# Side-chain edits in a minibinder for a Niemann-Pick type C2-like protein

The target is a Niemann-Pick disease type-C2 like protein from Obtectomera.

Target sequence: MALYSSLLFAAFLGCGLAEFNVVTTRLCREVDASACTVNEVRIDPCVNSRLCHLKKGKNAKVSFDFTPQFSTTKLKTGLFGLKNGAEIPFDALYNADACTLTSCPTEAGKTQTLDFSLHIGKKLPTGNFEFKWKLWNEDNESQMCCYRTNVRLV

Starting binder: GSAEERFEARVERMIFFIRLHARKQRRDPTVSETREIVDIFAAMMLQLLPDEEVRRIKEEALRLMRERFGEIEGDGSGDNGRRVRLAAPD

Folding the sequences together gives this model.
């Protein structure tokens, strides 16, 4: 009895966990795709990879892999919410030092990971947003990684 | 920076992005619409600040936008009567 329960529990957990965090993204239209590849974006919690439901008042853990084609010790980051035609910066990630969130210096062609725990404010309107995440070389802003993902704040 | 410098920086950042939005829309919002825009931008930009500090920043941003960019009479009554010149060219 206990042996069968343990096997079923382990198999279920192993199969389900790896796919729930990977989210669908789009490249930003304003960037040169050759400057940086955004390899994979993971958000926890997220069940619907095409529209992550993020609970207001809670944190969402964001982790993404990127491969810059530039080297810099001065990597900057910004997160923007797009709502009703407005592109609105998150204060926590406004022109911020990305080297506190990922390895620096970057190395052209070398994949690395950025991690951040994003607080979703209680006062944000319920509904759909598009999140746009930028990373750029402070010394040459055309050297940029940028992706967009759709979320629903609940 | 001092607490006053941080307050002023947040006010100016809010004004900057709100004006950028209005210029992209090529439309001067009414005073009422401007207040709604300030509320949305503050909710996103000031998520970690106490309510009282958020209120102070919103009030100052609205006051400065009206003073710095001016107002014009609208073509309607009530909320549509006056507009803030946020979309005007530099």

The structures and binding effects described here, however plausible, are computed and have not been measured.

1. Is the M45N variant a weaker or stronger partner for the target? Weaker, the prediction says, than the starting design, which is the reference until a candidate beats it. M45, on the binder's second helix, rests against the target's I88 and P89. Asparagine instead hydrogen-bonds to the backbone of target P89 and D91, but the binder shifts, and its R10 loses a salt bridge to that aspartate. The new polar bonds seem a poor trade for hydrophobic packing.

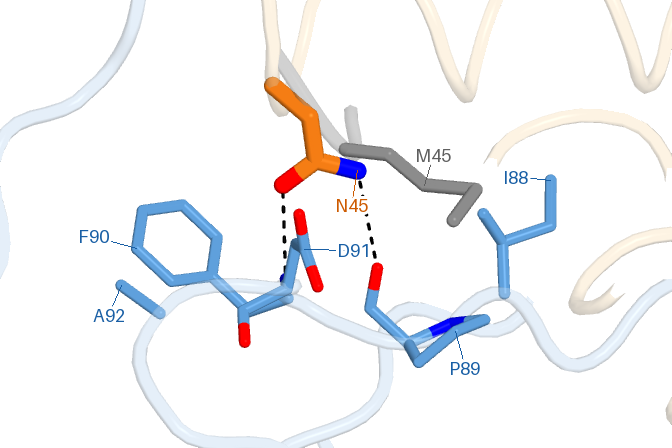
M45N beside target I88, P89 and D91, with the old side chain gray, the new one orange and target residues blue. The close-ups each come from a single predicted structure, whose polar contacts are dashed; the discussion ignores those that don't recur across predictions.

2. Does I40H/M44K strengthen binding to the target? No, predicted binding gets far weaker. In the reference, binder I40 only grazes target I88, while M44 nestles among the target's I88, F90, L124 and F129. The candidate cannot be placed reliably, so its contacts are unknown. Burying a charged lysine in that oily patch is a likely problem, though the histidine may contribute.

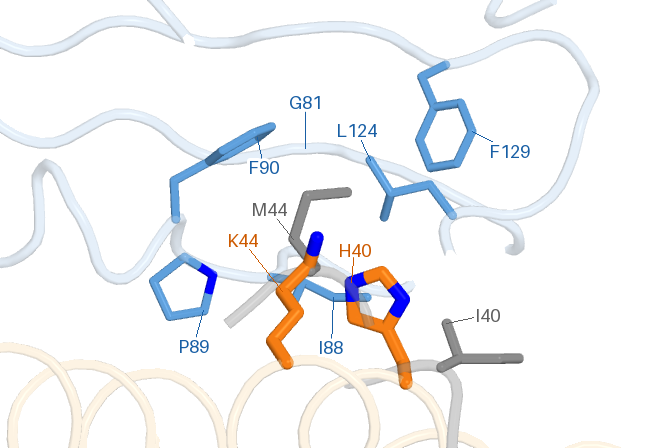
I40H/M44K laid onto the reference pose, near target I88, F90, L124 and F129.

3. Where does F17W/R27L belong: stronger binder, weaker binder or no change? A much weaker binder, as modelled. F17, on the binder's first helix, lies against target F80, P89 and Y94, whereas the binder's loop residue R27 has no lasting partner on the target. No dependable arrangement emerges for the candidate. Tryptophan may be too bulky for the site, but its effect cannot be separated from the loop edit.

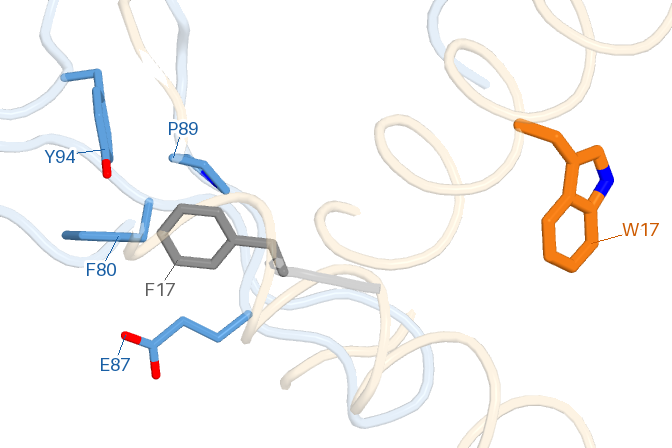
F17W superimposed on the reference pose, with target F80, P89 and Y94.

4. How does F41D look for binding? Poor; computed binding deteriorates. F41, on the second helix, covers target A86 and I88, and aspartate keeps only the I88 contact. The binder moves, and although its H21 and E36 find new hydrogen bonds, its R10 and R13 both lose their salt bridges to target D91. A negative charge probably sits badly against the target's nonpolar I88.

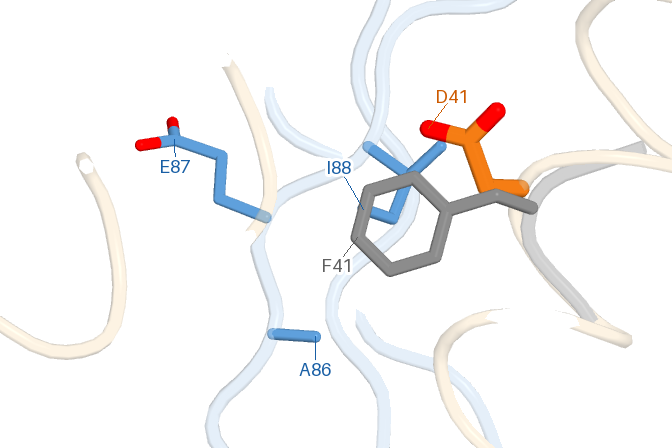
F41D next to target A86, E87 and I88.

5. What happens to binding if we go with M45R/D51W? It is predicted to get far weaker. The edits replace the methionine that lies on target I88 and P89 and the third-helix aspartate that pairs with target K123. The candidate's position is too uncertain to read new contacts from. Adding charge at a hydrophobic contact and removing a salt bridge could each do harm.

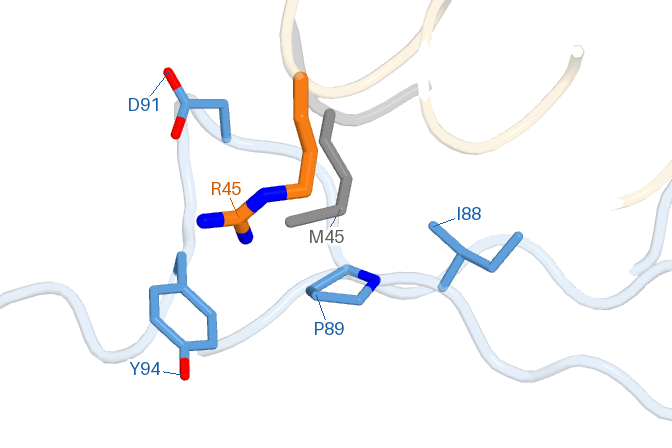
M45R with target I88, P89, D91 and Y94.

6. With Q25R/F41H, is binding to the target tightened or loosened? Tightened, by the look of the prediction, and this candidate becomes the reference. Binder Q25 brushed target G85, while R25 makes no consistent contact. H41 keeps hold of target I88 but lets go of A86, and the binder's H21 now leans on target G85. Histidine may suit position 41 as a smaller, more polar ring, although the contacts do not clearly explain the gain.

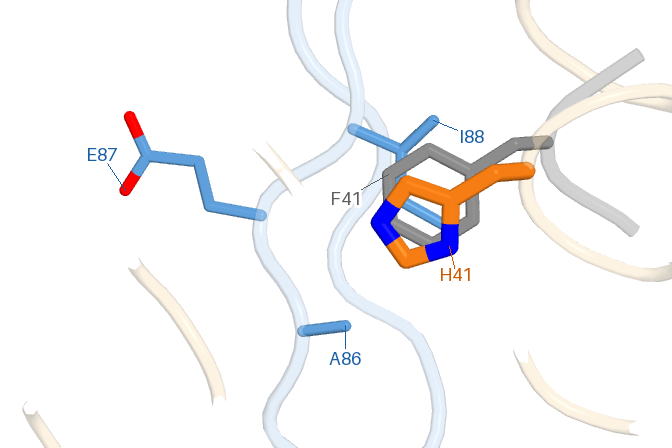
F41H alongside target A86, E87 and I88.

7. Is the R10G/F17Y variant a weaker or stronger partner? Much weaker, it appears from the modelling. Binder R10 only skims target D91 in this reference, and glycine gives up even that. Y17 still meets target P89 and Y94 but loses F80. The added hydroxyl may fit poorly in a site suited to phenylalanine, and glycine may destabilize the first helix; either could be responsible.

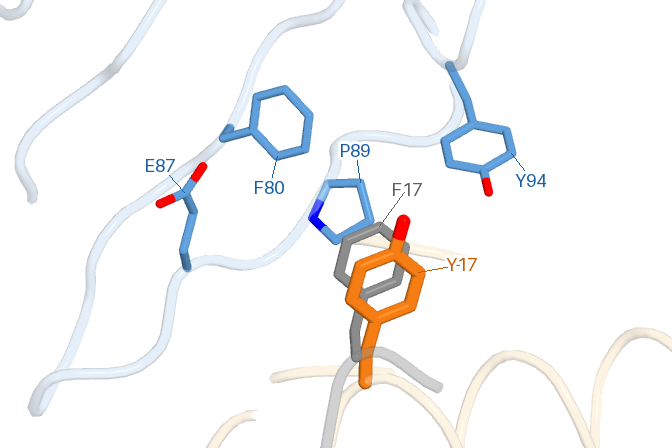
F17Y among target F80, E87, P89 and Y94.

8. Does A43Q/M44E strengthen the binder's hold? No, binding is expected to be far weaker. On the second helix, A43 touches target L124, and M44 reaches target G81, I88, F90, L124 and F129. The candidate finds no convincing placement. As with the earlier lysine, a charge in this hydrophobic patch is the natural suspect, though again a second edit comes with it.

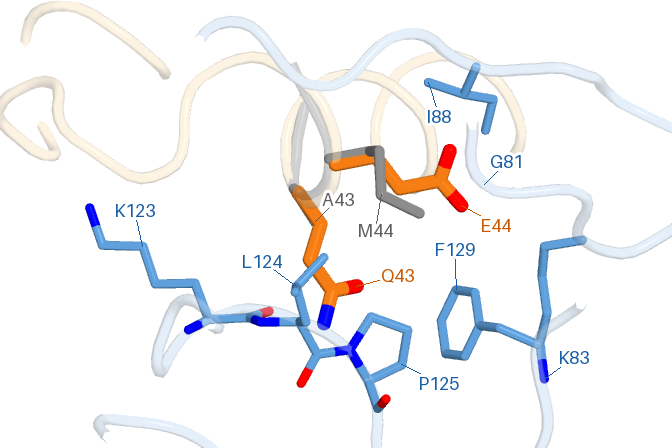
A43Q/M44E laid onto the reference pose, near target I88, K123, L124 and F129.

9. Is R25Q/I40L a case of stronger binding, weaker binding or no change? Far stronger predicted binding, making it the new reference. Binder position 25 returns to glutamine and its faint touch on target G85. Where I40 hardly reached target K83 and I88, L40 settles against both and adds P125. Leucine branches farther from the backbone than isoleucine, which plausibly puts its bulk closer to the target, and it generally suits helices better.

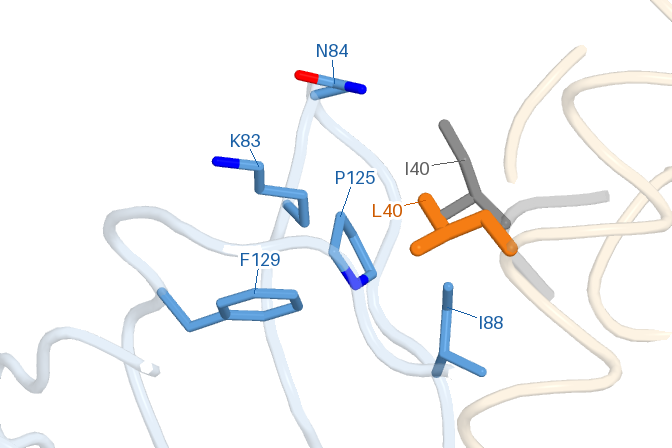
I40L facing target K83, I88 and P125.

10. How does L46F look for binding? Promising: modelled binding improves, and the edit joins the reference. L46, in the loop after the binder's second helix, has no steady hold on the target. Phenylalanine lies against target D91, and the binder's neighboring M45 gains a backbone-to-backbone hydrogen bond with that same residue. The ring may both widen the interface and help seat the adjacent backbone.

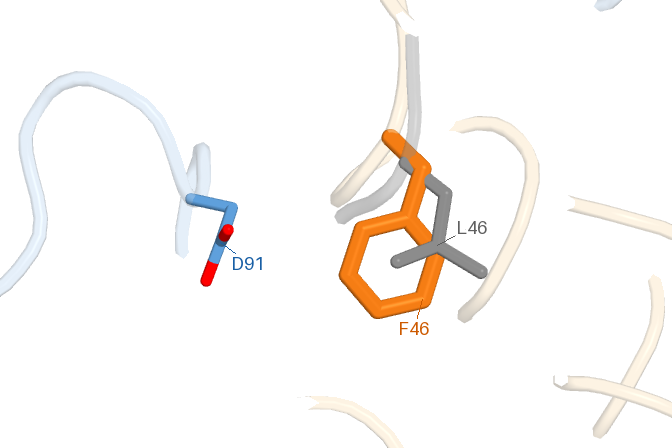
L46F beside target D91.

11. What happens to binding with F17E/L48D? It gets far weaker in the prediction. Of the target residues that F17 met, glutamate keeps P89 and loses the aromatic F80 and Y94. In the binder's loop, L48 rested on target H119, which aspartate scarcely reaches. The contacts from binder R10 and F46 to target D91 also disappear. Two carboxylates are probably poor substitutes for these nonpolar surfaces.

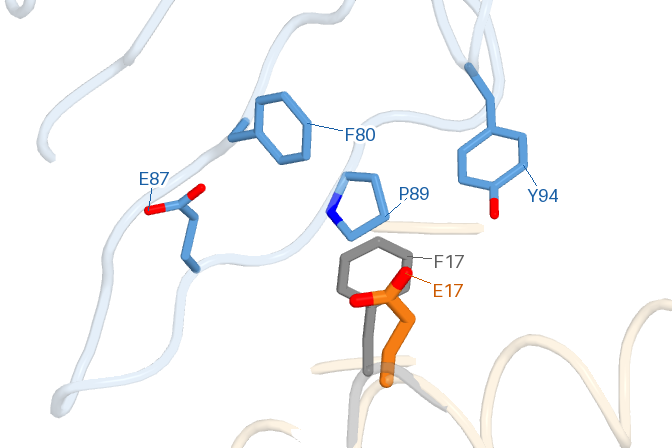
F17E with target F80, E87, P89 and Y94.

12. With Q25R, is binding tightened or loosened? Seemingly neither, as computed, so the reference keeps Q25. Arginine gives up only a glancing contact with target G85. This indifference suggests that F41H and I40L drove the gains in candidates 6 and 9, where each was paired with an edit at position 25, although the surrounding sequence has changed since then.

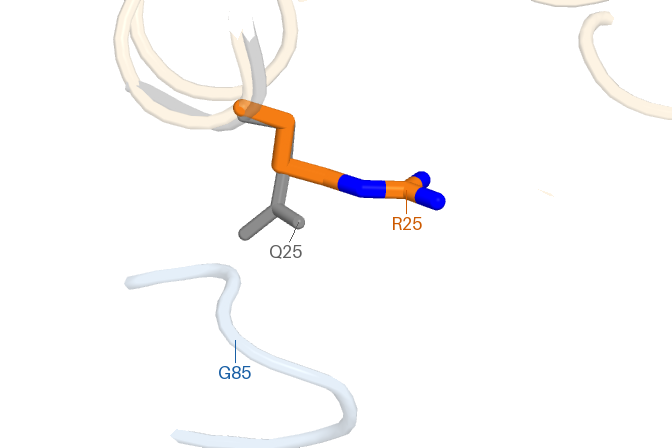
Q25R near target G85.

13. Is the R10L/K24D variant a weaker or stronger partner? Apparently neither: predicted binding is about the same, and the reference stands. Leucine replaces binder R10's salt bridge to target D91 with a slight touch, and aspartate drops binder K24's marginal contact with target E87. The R10 bridge therefore looks dispensable, perhaps because the binder's R13 also pairs with that aspartate.

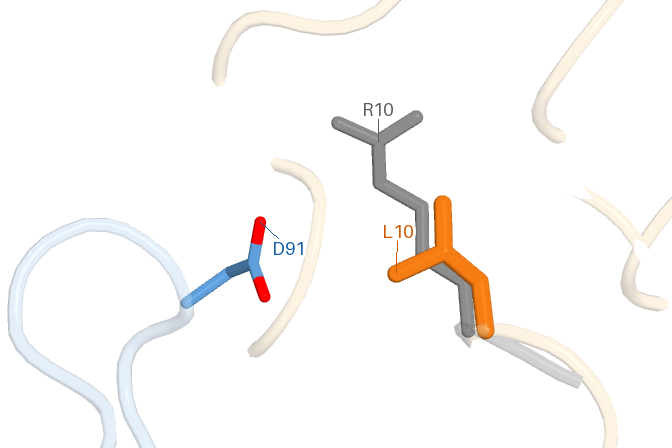
R10L next to target D91.

14. Does H41Y/M45W strengthen binding? No, computed binding gets much weaker. Y41 meets target I88 as histidine did. W45 leaves target I88 to lie along P89, D91 and Y94, hydrogen-bonding to the proline's backbone. The binder changes position, and its R10 and R13 lose their salt bridges to target D91. The larger rings may win local contacts at the expense of the overall fit.

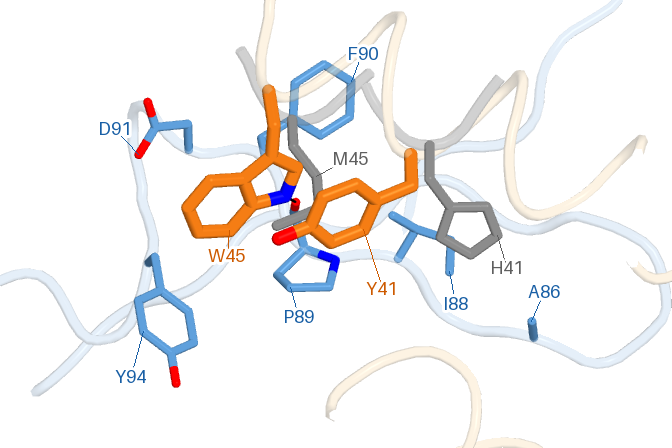
H41Y/M45W with target I88, P89, D91 and Y94.

15. Which bin takes H21Y/H41I: stronger, weaker or unchanged? Weaker, according to the prediction. Binder H21 sits against target G85 and A86 and hydrogen-bonds to the glycine's backbone. Tyrosine bonds to target N84 instead and touches K83 and A86, while I41 retains target I88. Despite some new contacts nearby, binder F17 loses target F80 and binder M45 loses target I88. Gains at the rim seem not to repay losses in the hydrophobic center.

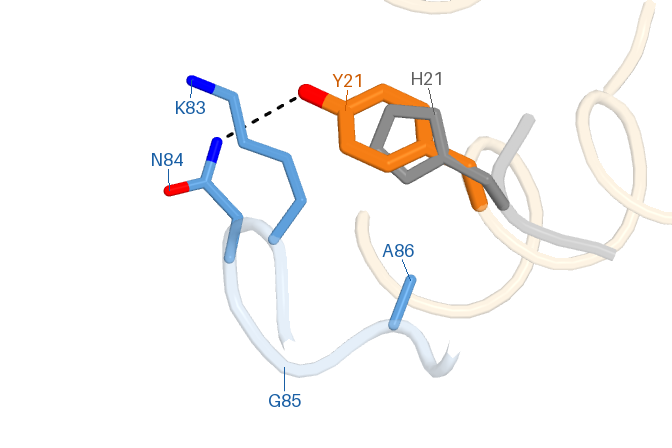
H21Y beside target K83, N84, G85 and A86.

16. How does A43V look for binding? Unremarkable, with predicted binding roughly unchanged, so alanine stays. Both side chains touch target K123 and L124, and with valine present the binder's M44 loses contact with target F90. There appears to be room for a little more bulk here, but it reaches no new partner.

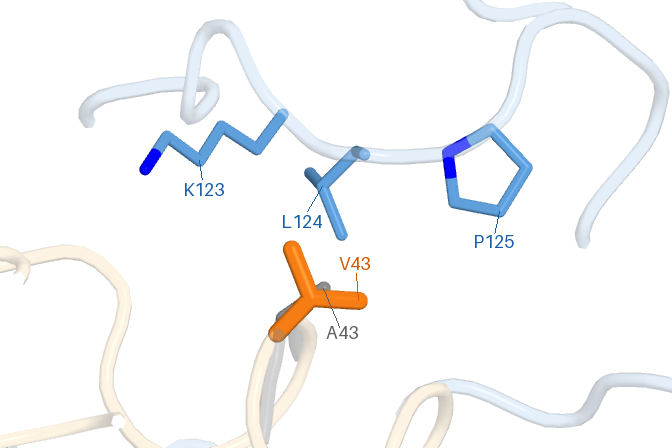
A43V against target K123, L124 and P125.

17. What happens if we go with F17R/H21L? Binding is expected to get far weaker. R17 keeps target P89 and hydrogen-bonds to the backbone of E87, but abandons F80 and Y94. L21 still lies on target G85 and A86, though its side chain cannot make histidine's hydrogen bond. Losing the aromatic packing, that bond or both could account for the drop.

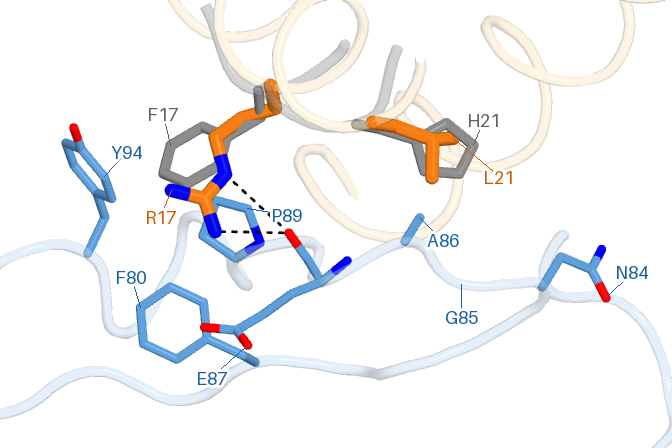
F17R/H21L with target F80, G85, A86, E87, P89 and Y94.

18. With L40V/M44A, is binding tightened or loosened? Loosened, going by the model. Valine loses leucine's contact with target K83 and only just reaches I88 and P125. Alanine keeps target I88 but falls short of G81, F90, L124 and F129, all of which methionine touched. Both replacements are nonpolar, which suggests that this patch needs reach as well as hydrophobic character.

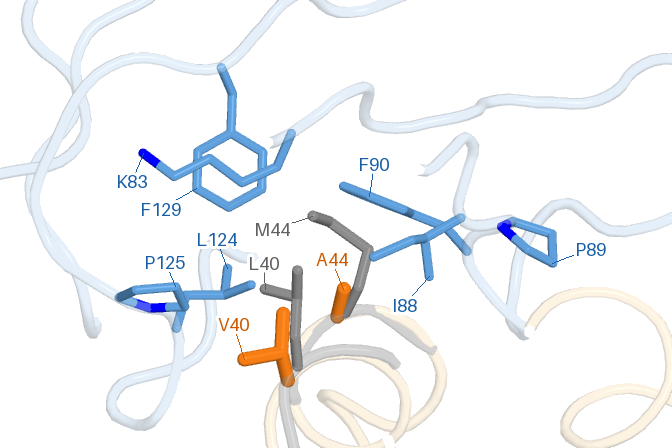
L40V/M44A near target K83, I88, F90, L124, P125 and F129.

The best design overall is candidate 10, which carries I40L/F41H/L46F and is predicted to bind far better than the start.

Final sequence: GSAEERFEARVERMIFFIRLHARKQRRDPTVSETREIVDLHAAMMFQLLPDEEVRRIKEEALRLMRERFGEIEGDGSGDNGRRVRLAAPD

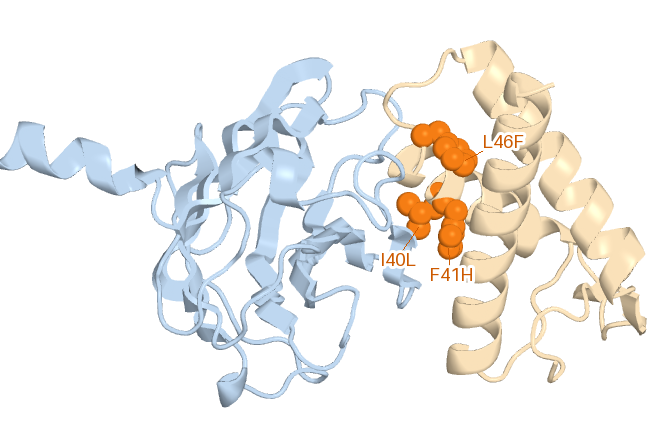
The final complex, with the target pale blue, the binder pale orange and the side chains that differ from the start as orange spheres.

The predictions favor a binder that covers two hydrophobic areas with well-fitted side chains. On the second helix, long nonpolar residues, M44 and L40, cover the target surface formed by I88, F90, L124, P125 and F129, with binder M45 alongside on target I88 and P89. On the first helix, F17 presents a plain aromatic ring to target F80, P89 and Y94. Every candidate that replaces F17 or M44 fares worse, though each also carries a second edit.

Around that center, the predictions favor histidine at binder position 41 and phenylalanine at 46. The best design also keeps H21 and Q47 hydrogen-bonded to the target's backbone, L48 against target H119, and salt bridges from R13 to target D91 and from D51 to target K123, although none of these is tested alone. Binder positions 10, 24, 25 and 43 each tolerate at least one substitution.

The things to avoid, on this computed evidence, are charges at binder positions 17, 44 and 45, aspartate at 41, asparagine at 45, larger rings at 17 or 45, and shortening 40 and 44 together. An extra hydrogen bond is not expected to make up for lost hydrophobic packing on this target.